Scientist: What surface does this nanobody cover on its target, a DUF2249 domain-containing protein from unclassified Gammaproteobacteria?

The target is: MRAKEITLDACDLEPPEPYELATAALKNLQPGEYVRLLIPRQPRILYPWLAEHSFMATTRRINDELFEIFIWAGHDTDTGSEINHMLK

The starting nanobody is: QVQLQESGGGLVQPGGSLRLSCAASGSDVDIKRMGWYRQAPGKQRELVAAISEDGRANYADSVKGRFTISRDNAKNTVYLQMNSLKPEDTAVYYCTARTSARAVDYWGQGTQVTVSS

The predicted pose of the binder on its target:
Amino acid sequence: MRAKEITLDACDLEPPEPYELATAALKNLQPGEYVRLLIPRQPRILYPWLAEHSFMATTRRINDELFEIFIWAGHDTDTGSEINHMLK
Amino acid sequence: QVQLQESGGGLVQPGGSLRLSCAASGSDVDIKRMGWYRQAPGKQRELVAAISEDGRANYADSVKGRFTISRDNAKNTVYLQMNSLKPEDTAVYYCTARTSARAVDYWGQGTQVTVSS
């Protein structure tokens, strides 16, 4: 996999900190990078923000207390293809 | 800047045990969360376990009951006790840390764990 992961483990944080962490990282996202966000609950306010700012996301439930959200820029189709392939 | 150094990997038979250690060093570190990820050949990197400064831990379902994460805050060191090892646990294990000063996790170089008869 050529894409570079930016890992954000926010499982110790309470809302809105995970949202603030994720959006800050995404504003600085470079071509070929993606964010893996770890959180204990699905972040309801993040998903609308992603859509508004043209980010794509895939969410995986690891267990009842742990979710992974893979986030990449919508125009970065090479990175998106790599992520979708990795998660099959 | 934070540097992470893993140790304790190696070759072990199925059913055996290993203990991984990861020491964090650098200036002005306030480490809020430390963890372990693993990546087997041809597989995606996956979370194994992570632990917060206050001792609260999260585990992947595949390792619950067999692996125990712990941390020594005075030494900025995280440990992974791996018991009842299976061939499926074969992977490179990476240490991670998140500090109060930076949102993005730091990563170690990785240590190989091989479970084979």

Colleague: It covers a face of strands and loops, including the target's Ile6 to Asp9 strand and the following loop bearing Asp12. The two aspartates form an acidic patch. Numbering is sequential along each chain, with no antibody scheme. All structures and binding effects here come from computation rather than experiment.

Scientist: Each step mutates the best binder so far, the parent. What does Asp28Gly do, at a CDR1 position with no stable target contact?

Colleague: Computed binding is essentially unchanged, so the parent stays. Glycine makes no lasting contact either. Elsewhere, binder Trp107 loses its hydrogen bond to target Thr7, apparently at little cost.

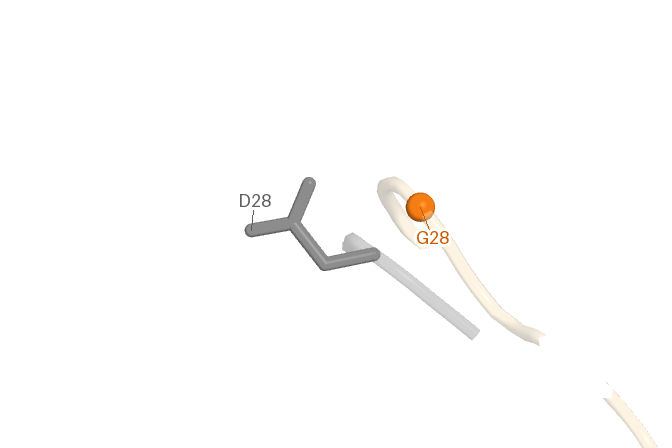
Asp28Gly has no target residue near enough to draw; close-ups show old side chains in gray, new ones in orange and target residues in blue. In every panel, a dashed line is a polar contact in that particular model; some don't hold up in repeat predictions, and the text doesn't count them.

Scientist: What about Asp28Gly with Asn58Tyr and Val104Leu? Asn58 in CDR2 grazes target Cys11 and Glu65, while Val104 in CDR3 rests against target Ile6 and Leu8.

Colleague: That brings a large predicted loss, with no reliable placement of the binder. Asp28Gly alone is neutral, so suspicion falls on the two larger side chains, whose effects cannot be separated.

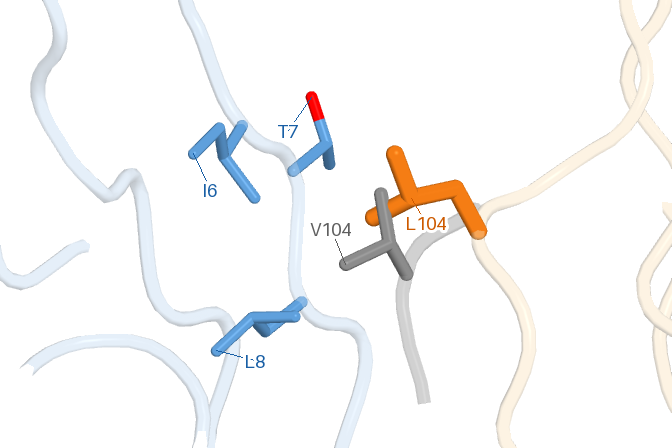
Val104Leu is shown beside target Ile6, Thr7 and Leu8.

Scientist: Binder Arg33 in CDR1 lies against target Asp9, Cys11 and Asp12, forming a salt bridge with Asp9. How does Arg33Lys fare?

Colleague: It ranks lower, and its pose is uncertain. Lysine keeps the charge, so arginine's reach and its flat, hydrogen-bonding guanidinium group probably matter too.

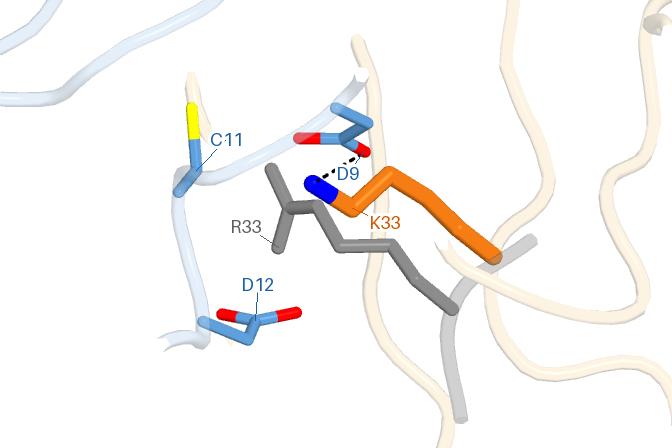
Arg33Lys is shown with target Asp9, Cys11 and Asp12.

Scientist: And Arg33Met, replacing the same salt-bridging arginine?

Colleague: Computed binding goes down sharply, and no dependable complex emerges. Methionine is long but uncharged, which suggests that packing alone cannot satisfy the acidic patch.

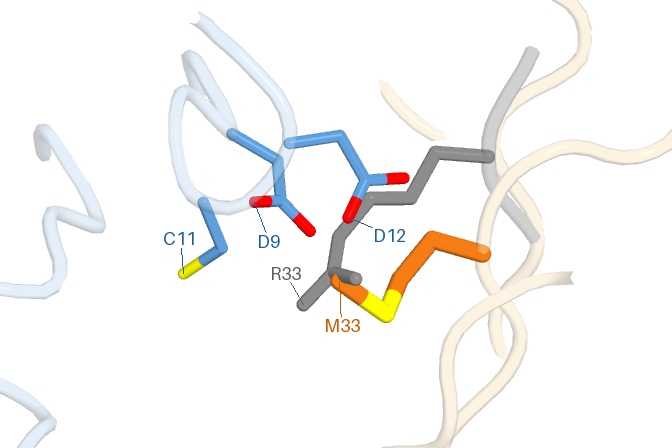
Arg33Met appears beside target Asp9, Cys11 and Asp12.

Scientist: The next step combines Ser52Gly, Arg98His and Val104Ala. Ser52 in CDR2 brushes target Asp12, and Val104 meets target Ile6 and Leu8. Arg98 in CDR3 hydrogen-bonds to the target's Asp9 backbone, pairs with its Asp12 and leans on its Leu13.

Colleague: The modelled interface deteriorates badly, leaving the pose unresolved. All three side chains shrink, so lost contact is plausible, but no single mutation can be blamed.

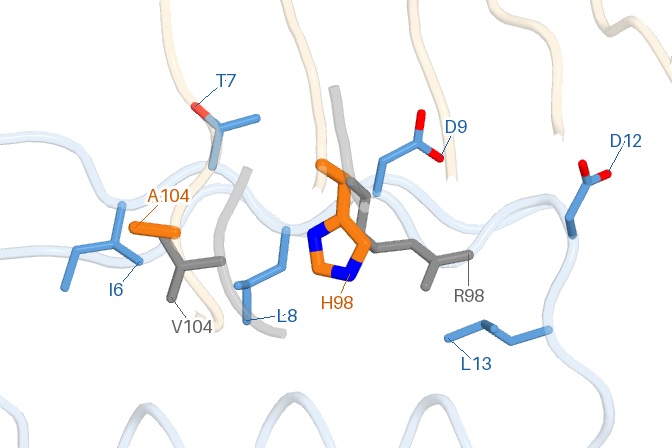
Arg98His and Val104Ala are shown with target Ile6 to Asp9, Asp12 and Leu13.

Scientist: What about Ala50Lys, Arg98Tyr and Asp105Leu? Ala50 in CDR2 just reaches target Asp9, and Arg98 engages the acidic patch. Asp105 in CDR3 lies against target Thr7, bonding backbone to backbone, and hydrogen-bonds to the backbone of target Asp9, close to that residue's like charge.

Colleague: The combination ranks far lower, without a trustworthy pose. Lysine or tyrosine might crowd the patch, though the individual effects are unknown.

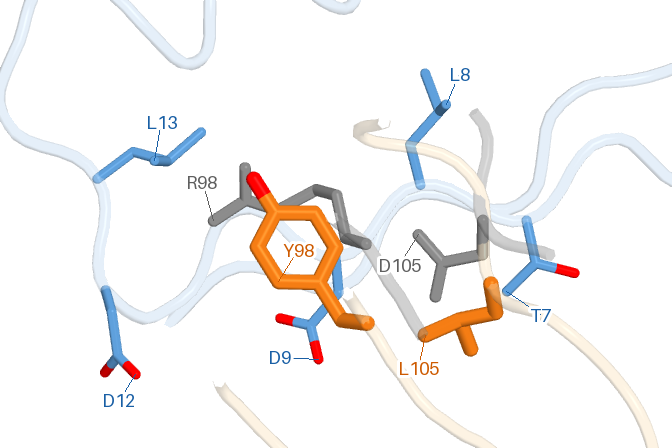
Asp105Leu and Arg98Tyr appear with target Thr7 to Asp9, Asp12 and Leu13.

Scientist: What does Arg98His do alone, replacing the arginine that contacts target Asp9, Asp12 and Leu13?

Colleague: It is predicted to diminish binding greatly, and the binder's position becomes unclear. Perhaps histidine gives up arginine's interactions while introducing a rigid ring that fits poorly here.

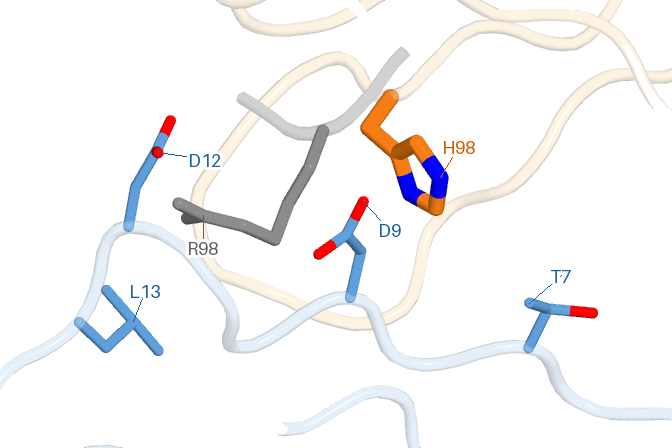
Arg98His is shown near target Thr7, Asp9, Asp12 and Leu13.

Scientist: Back at the binder's salt bridge to target Asp9, what happens with Arg33Asn?

Colleague: There is a large predicted loss, with no settled binding arrangement. Asparagine can hydrogen-bond, but it is short and neutral, apparently lacking both the reach and the charge needed.

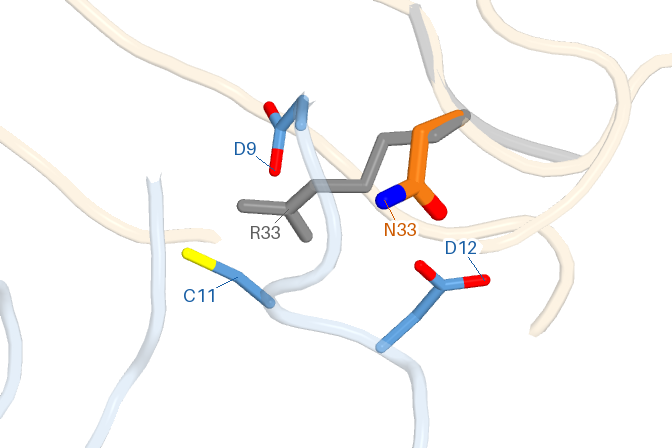
Arg33Asn is overlaid on the parent's pose beside target Asp9, Cys11 and Asp12.

Scientist: And Arg33Leu with Arg56Leu and Ala103Asp? Arg33 holds that bridge, Arg56 in CDR2 skims target Cys11 and Asp12, and Ala103 in CDR3 touches Leu21 on a target helix.

Colleague: Computed binding falls steeply, and contacts cannot be assigned reliably. Removing two positive charges and adding a negative one probably suits this acidic surface poorly. The starting design remains the parent.

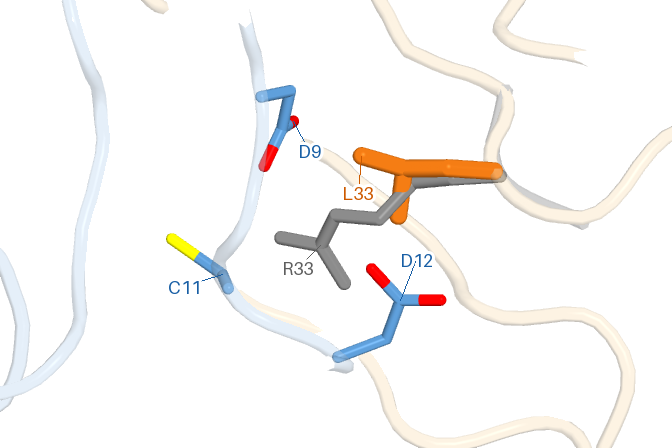
Arg33Leu is superimposed on the parent's pose with target Asp9, Cys11 and Asp12.

Scientist: Next come Tyr59Val, Ala103Asn and Asp105Leu. Tyr59 in CDR2 makes a backbone hydrogen bond to target Asn63, Ala103 touches target Leu21, and Asp105 sits along target Thr7 near Asp9.

Colleague: The modelled interface improves, and all three carry forward. Leu105 keeps the backbone bond to target Thr7 and contacts both Thr7 and Asp9. Asn103 still meets target Leu21, while Val59 only grazes target Asn63, and binder Trp107 loses its hydrogen bond to Thr7. Relieving repulsion with target Asp9 is a plausible explanation, but Asp105Leu is not isolated here.

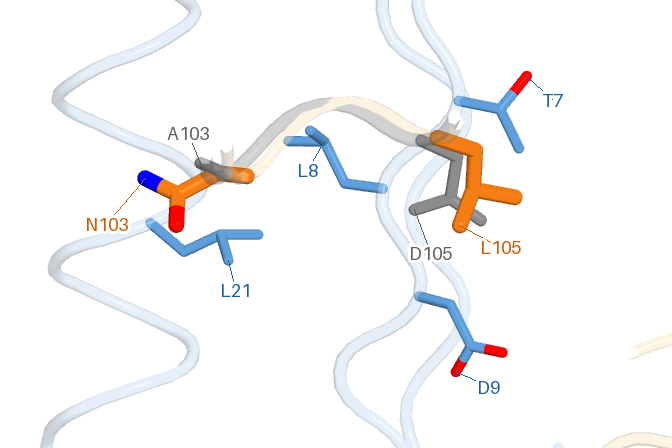
Asp105Leu and Ala103Asn are shown with target Thr7, Leu8, Asp9 and Leu21.

Scientist: On that parent, what does Val104Glu do where valine contacts target Ile6 and Leu8?

Colleague: It gives a predicted gain and joins the parent. Glu104 lies against target Ile6 with no new salt bridge, so the contacts don't explain the improvement. Its methylene groups may supply packing while the charged tip stays in water.

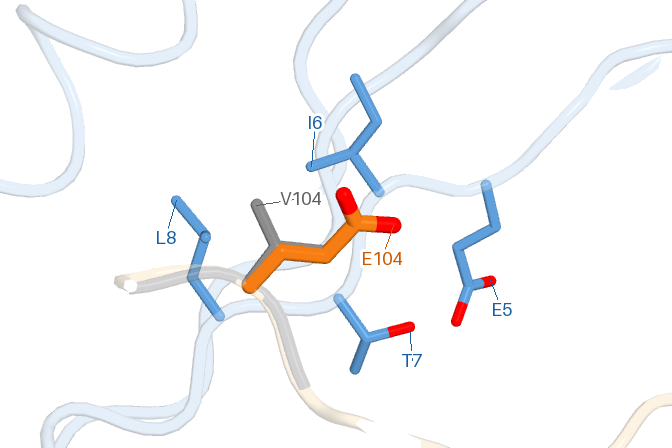
Val104Glu appears alongside target Glu5, Ile6, Thr7 and Leu8.

Scientist: How about Arg33Asn, Asn58Lys and Leu105Asp? Arg33 bridges to target Asp9, Asn58 lightly touches target Cys11, Glu65 and Leu66, and Leu105 covers target Thr7 and Asp9.

Colleague: This step ranks far lower and yields no convincing pose. Arg33Asn is already costly alone in the starting design, and restoring Asp105 may add repulsion.

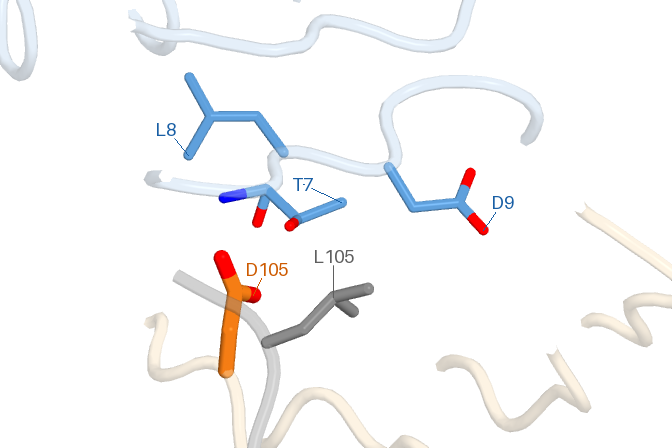
Leu105Asp is laid onto the parent's pose beside target Thr7, Leu8 and Asp9.

Scientist: Binder Arg98 still bonds to the target's Asp9 backbone and pairs with its Asp12. What does Arg98Thr do?

Colleague: It is predicted to boost binding, making a new parent. Thr98 only brushes target Asp9, and binder Leu105 loses its contact there. However, binder Arg33 gains a salt bridge to target Asp12, and the binder's framework Asp61 gains a salt bridge to target Arg61 and a backbone bond to target Ile62. A compact residue may let the binder settle in a way histidine's ring does not, although the two substitutions have different parents.

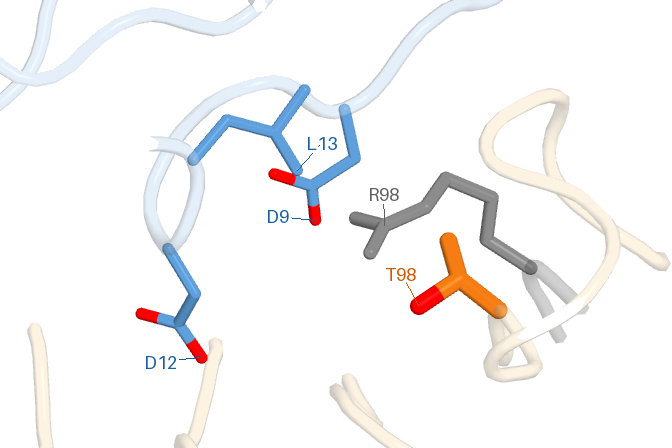
Arg98Thr is shown with target Asp9, Asp12 and Leu13.

Scientist: In this parent, Glu104 contacts target Ile6 and Leu8. What about Glu104Tyr?

Colleague: Computed binding drops a long way. Tyrosine touches the same two residues, so the contacts offer no explanation. The ring may simply be too bulky beside this strand.

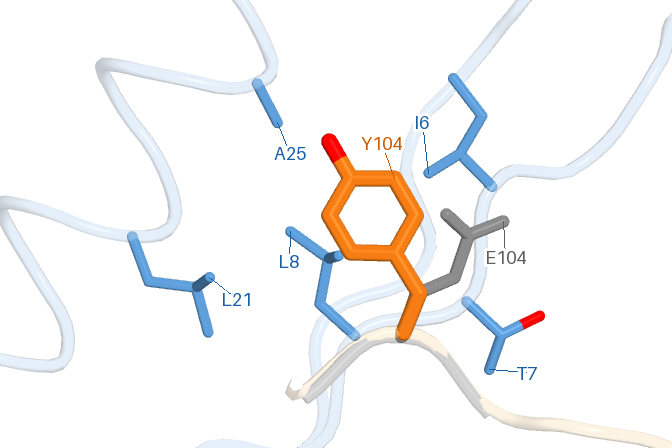
Glu104Tyr appears with target Ile6 to Leu8, Leu21 and Ala25.

Scientist: And Thr98Pro, where threonine has only a glancing contact with target Asp9?

Colleague: The predicted loss is large. Proline makes no persistent target contact, although binder Asn103 gains a hydrogen bond to the target's Asp9 backbone. Proline restricts the backbone and lacks an amide hydrogen, so it may distort CDR3 despite being compact.

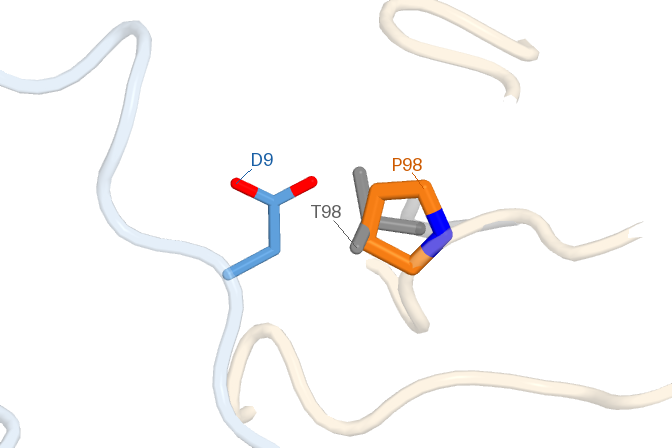
Thr98Pro is shown beside target Asp9.

Scientist: What about Val59Ile, Glu104Asp and Leu105Phe? Val59 now bonds through its backbone to target Asn63, Glu104 meets target Ile6 and Leu8, and Leu105 pairs backbones with target Thr7.

Colleague: The modelled interface deteriorates severely. Ile59 keeps its bond, but Asp104 loses steady contact, and Phe105 touches target Thr7 and Asp9 without the backbone pairing. Binder Asn103 loses target Leu21 and exchanges its backbone pairing with Asp9 for another hydrogen bond. New contacts from binder Lys32 to target Asp12 and binder Thr98 to target Asp9 do not compensate. Together, the mutations seem to disturb CDR3's alignment along the strand.

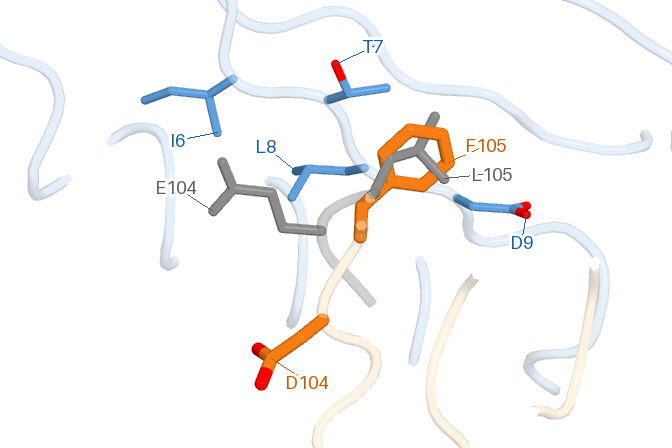
Leu105Phe and Glu104Asp are shown along target Ile6 to Asp9.

Scientist: Binder Asn58 now rests on target Leu66. What does Asn58Asp change?

Colleague: It ranks about level, so the parent is kept. Asp58 retains that contact, and binder Leu47 gains one with target Ile62. The similar shape probably suffices, with the added charge mattering little.

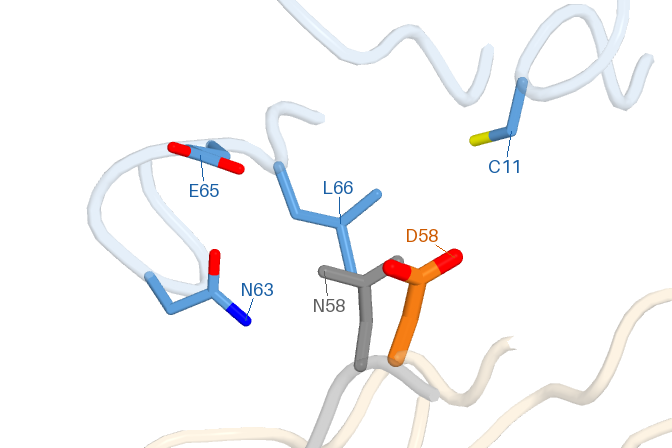
Asn58Asp appears with target Cys11, Asn63, Glu65 and Leu66.

Scientist: Which design ranks highest overall?

Colleague: The one carrying Tyr59Val, Arg98Thr, Ala103Asn, Val104Glu and Asp105Leu. It shows a large predicted gain over the start, with a confidently modelled interface.

Its sequence is: QVQLQESGGGLVQPGGSLRLSCAASGSDVDIKRMGWYRQAPGKQRELVAAISEDGRANVADSVKGRFTISRDNAKNTVYLQMNSLKPEDTAVYYCTATTSARNELYWGQGTQVTVSS

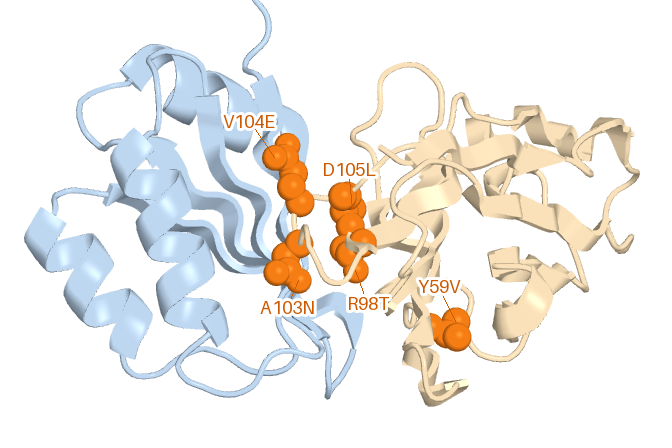
The whole final complex shows the target in pale blue, the binder in pale orange and side chains that differ from the start as orange spheres.

Scientist: So what does this target want from a binder?

Colleague: The predictions favor arginine at binder position 33, bridging target Asp9 and Asp12, with binder Ser52 and Arg56 also engaging Asp12. They favor a CDR3 running along the target strand, with backbone bonds from Asn103 to target Asp9 and from Leu105 to target Thr7. Between them, glutamate is the preferred residue tried at 104, lying against target Ile6 and Leu8. An uncharged side chain seems to suit 105, though that evidence comes from combined mutations, and compact threonine suits 98. The binder's framework extends the interface, pairing its Arg45 with target Glu5 and its Asp61 with target Arg61.

The predictions disfavor replacing binder Arg33, even with lysine, and placing histidine or proline at 98 or tyrosine at 104. More tentatively, they argue against adding negative charge beside target Asp9 or disrupting CDR3's backbone pairing, even in exchange for new side-chain contacts.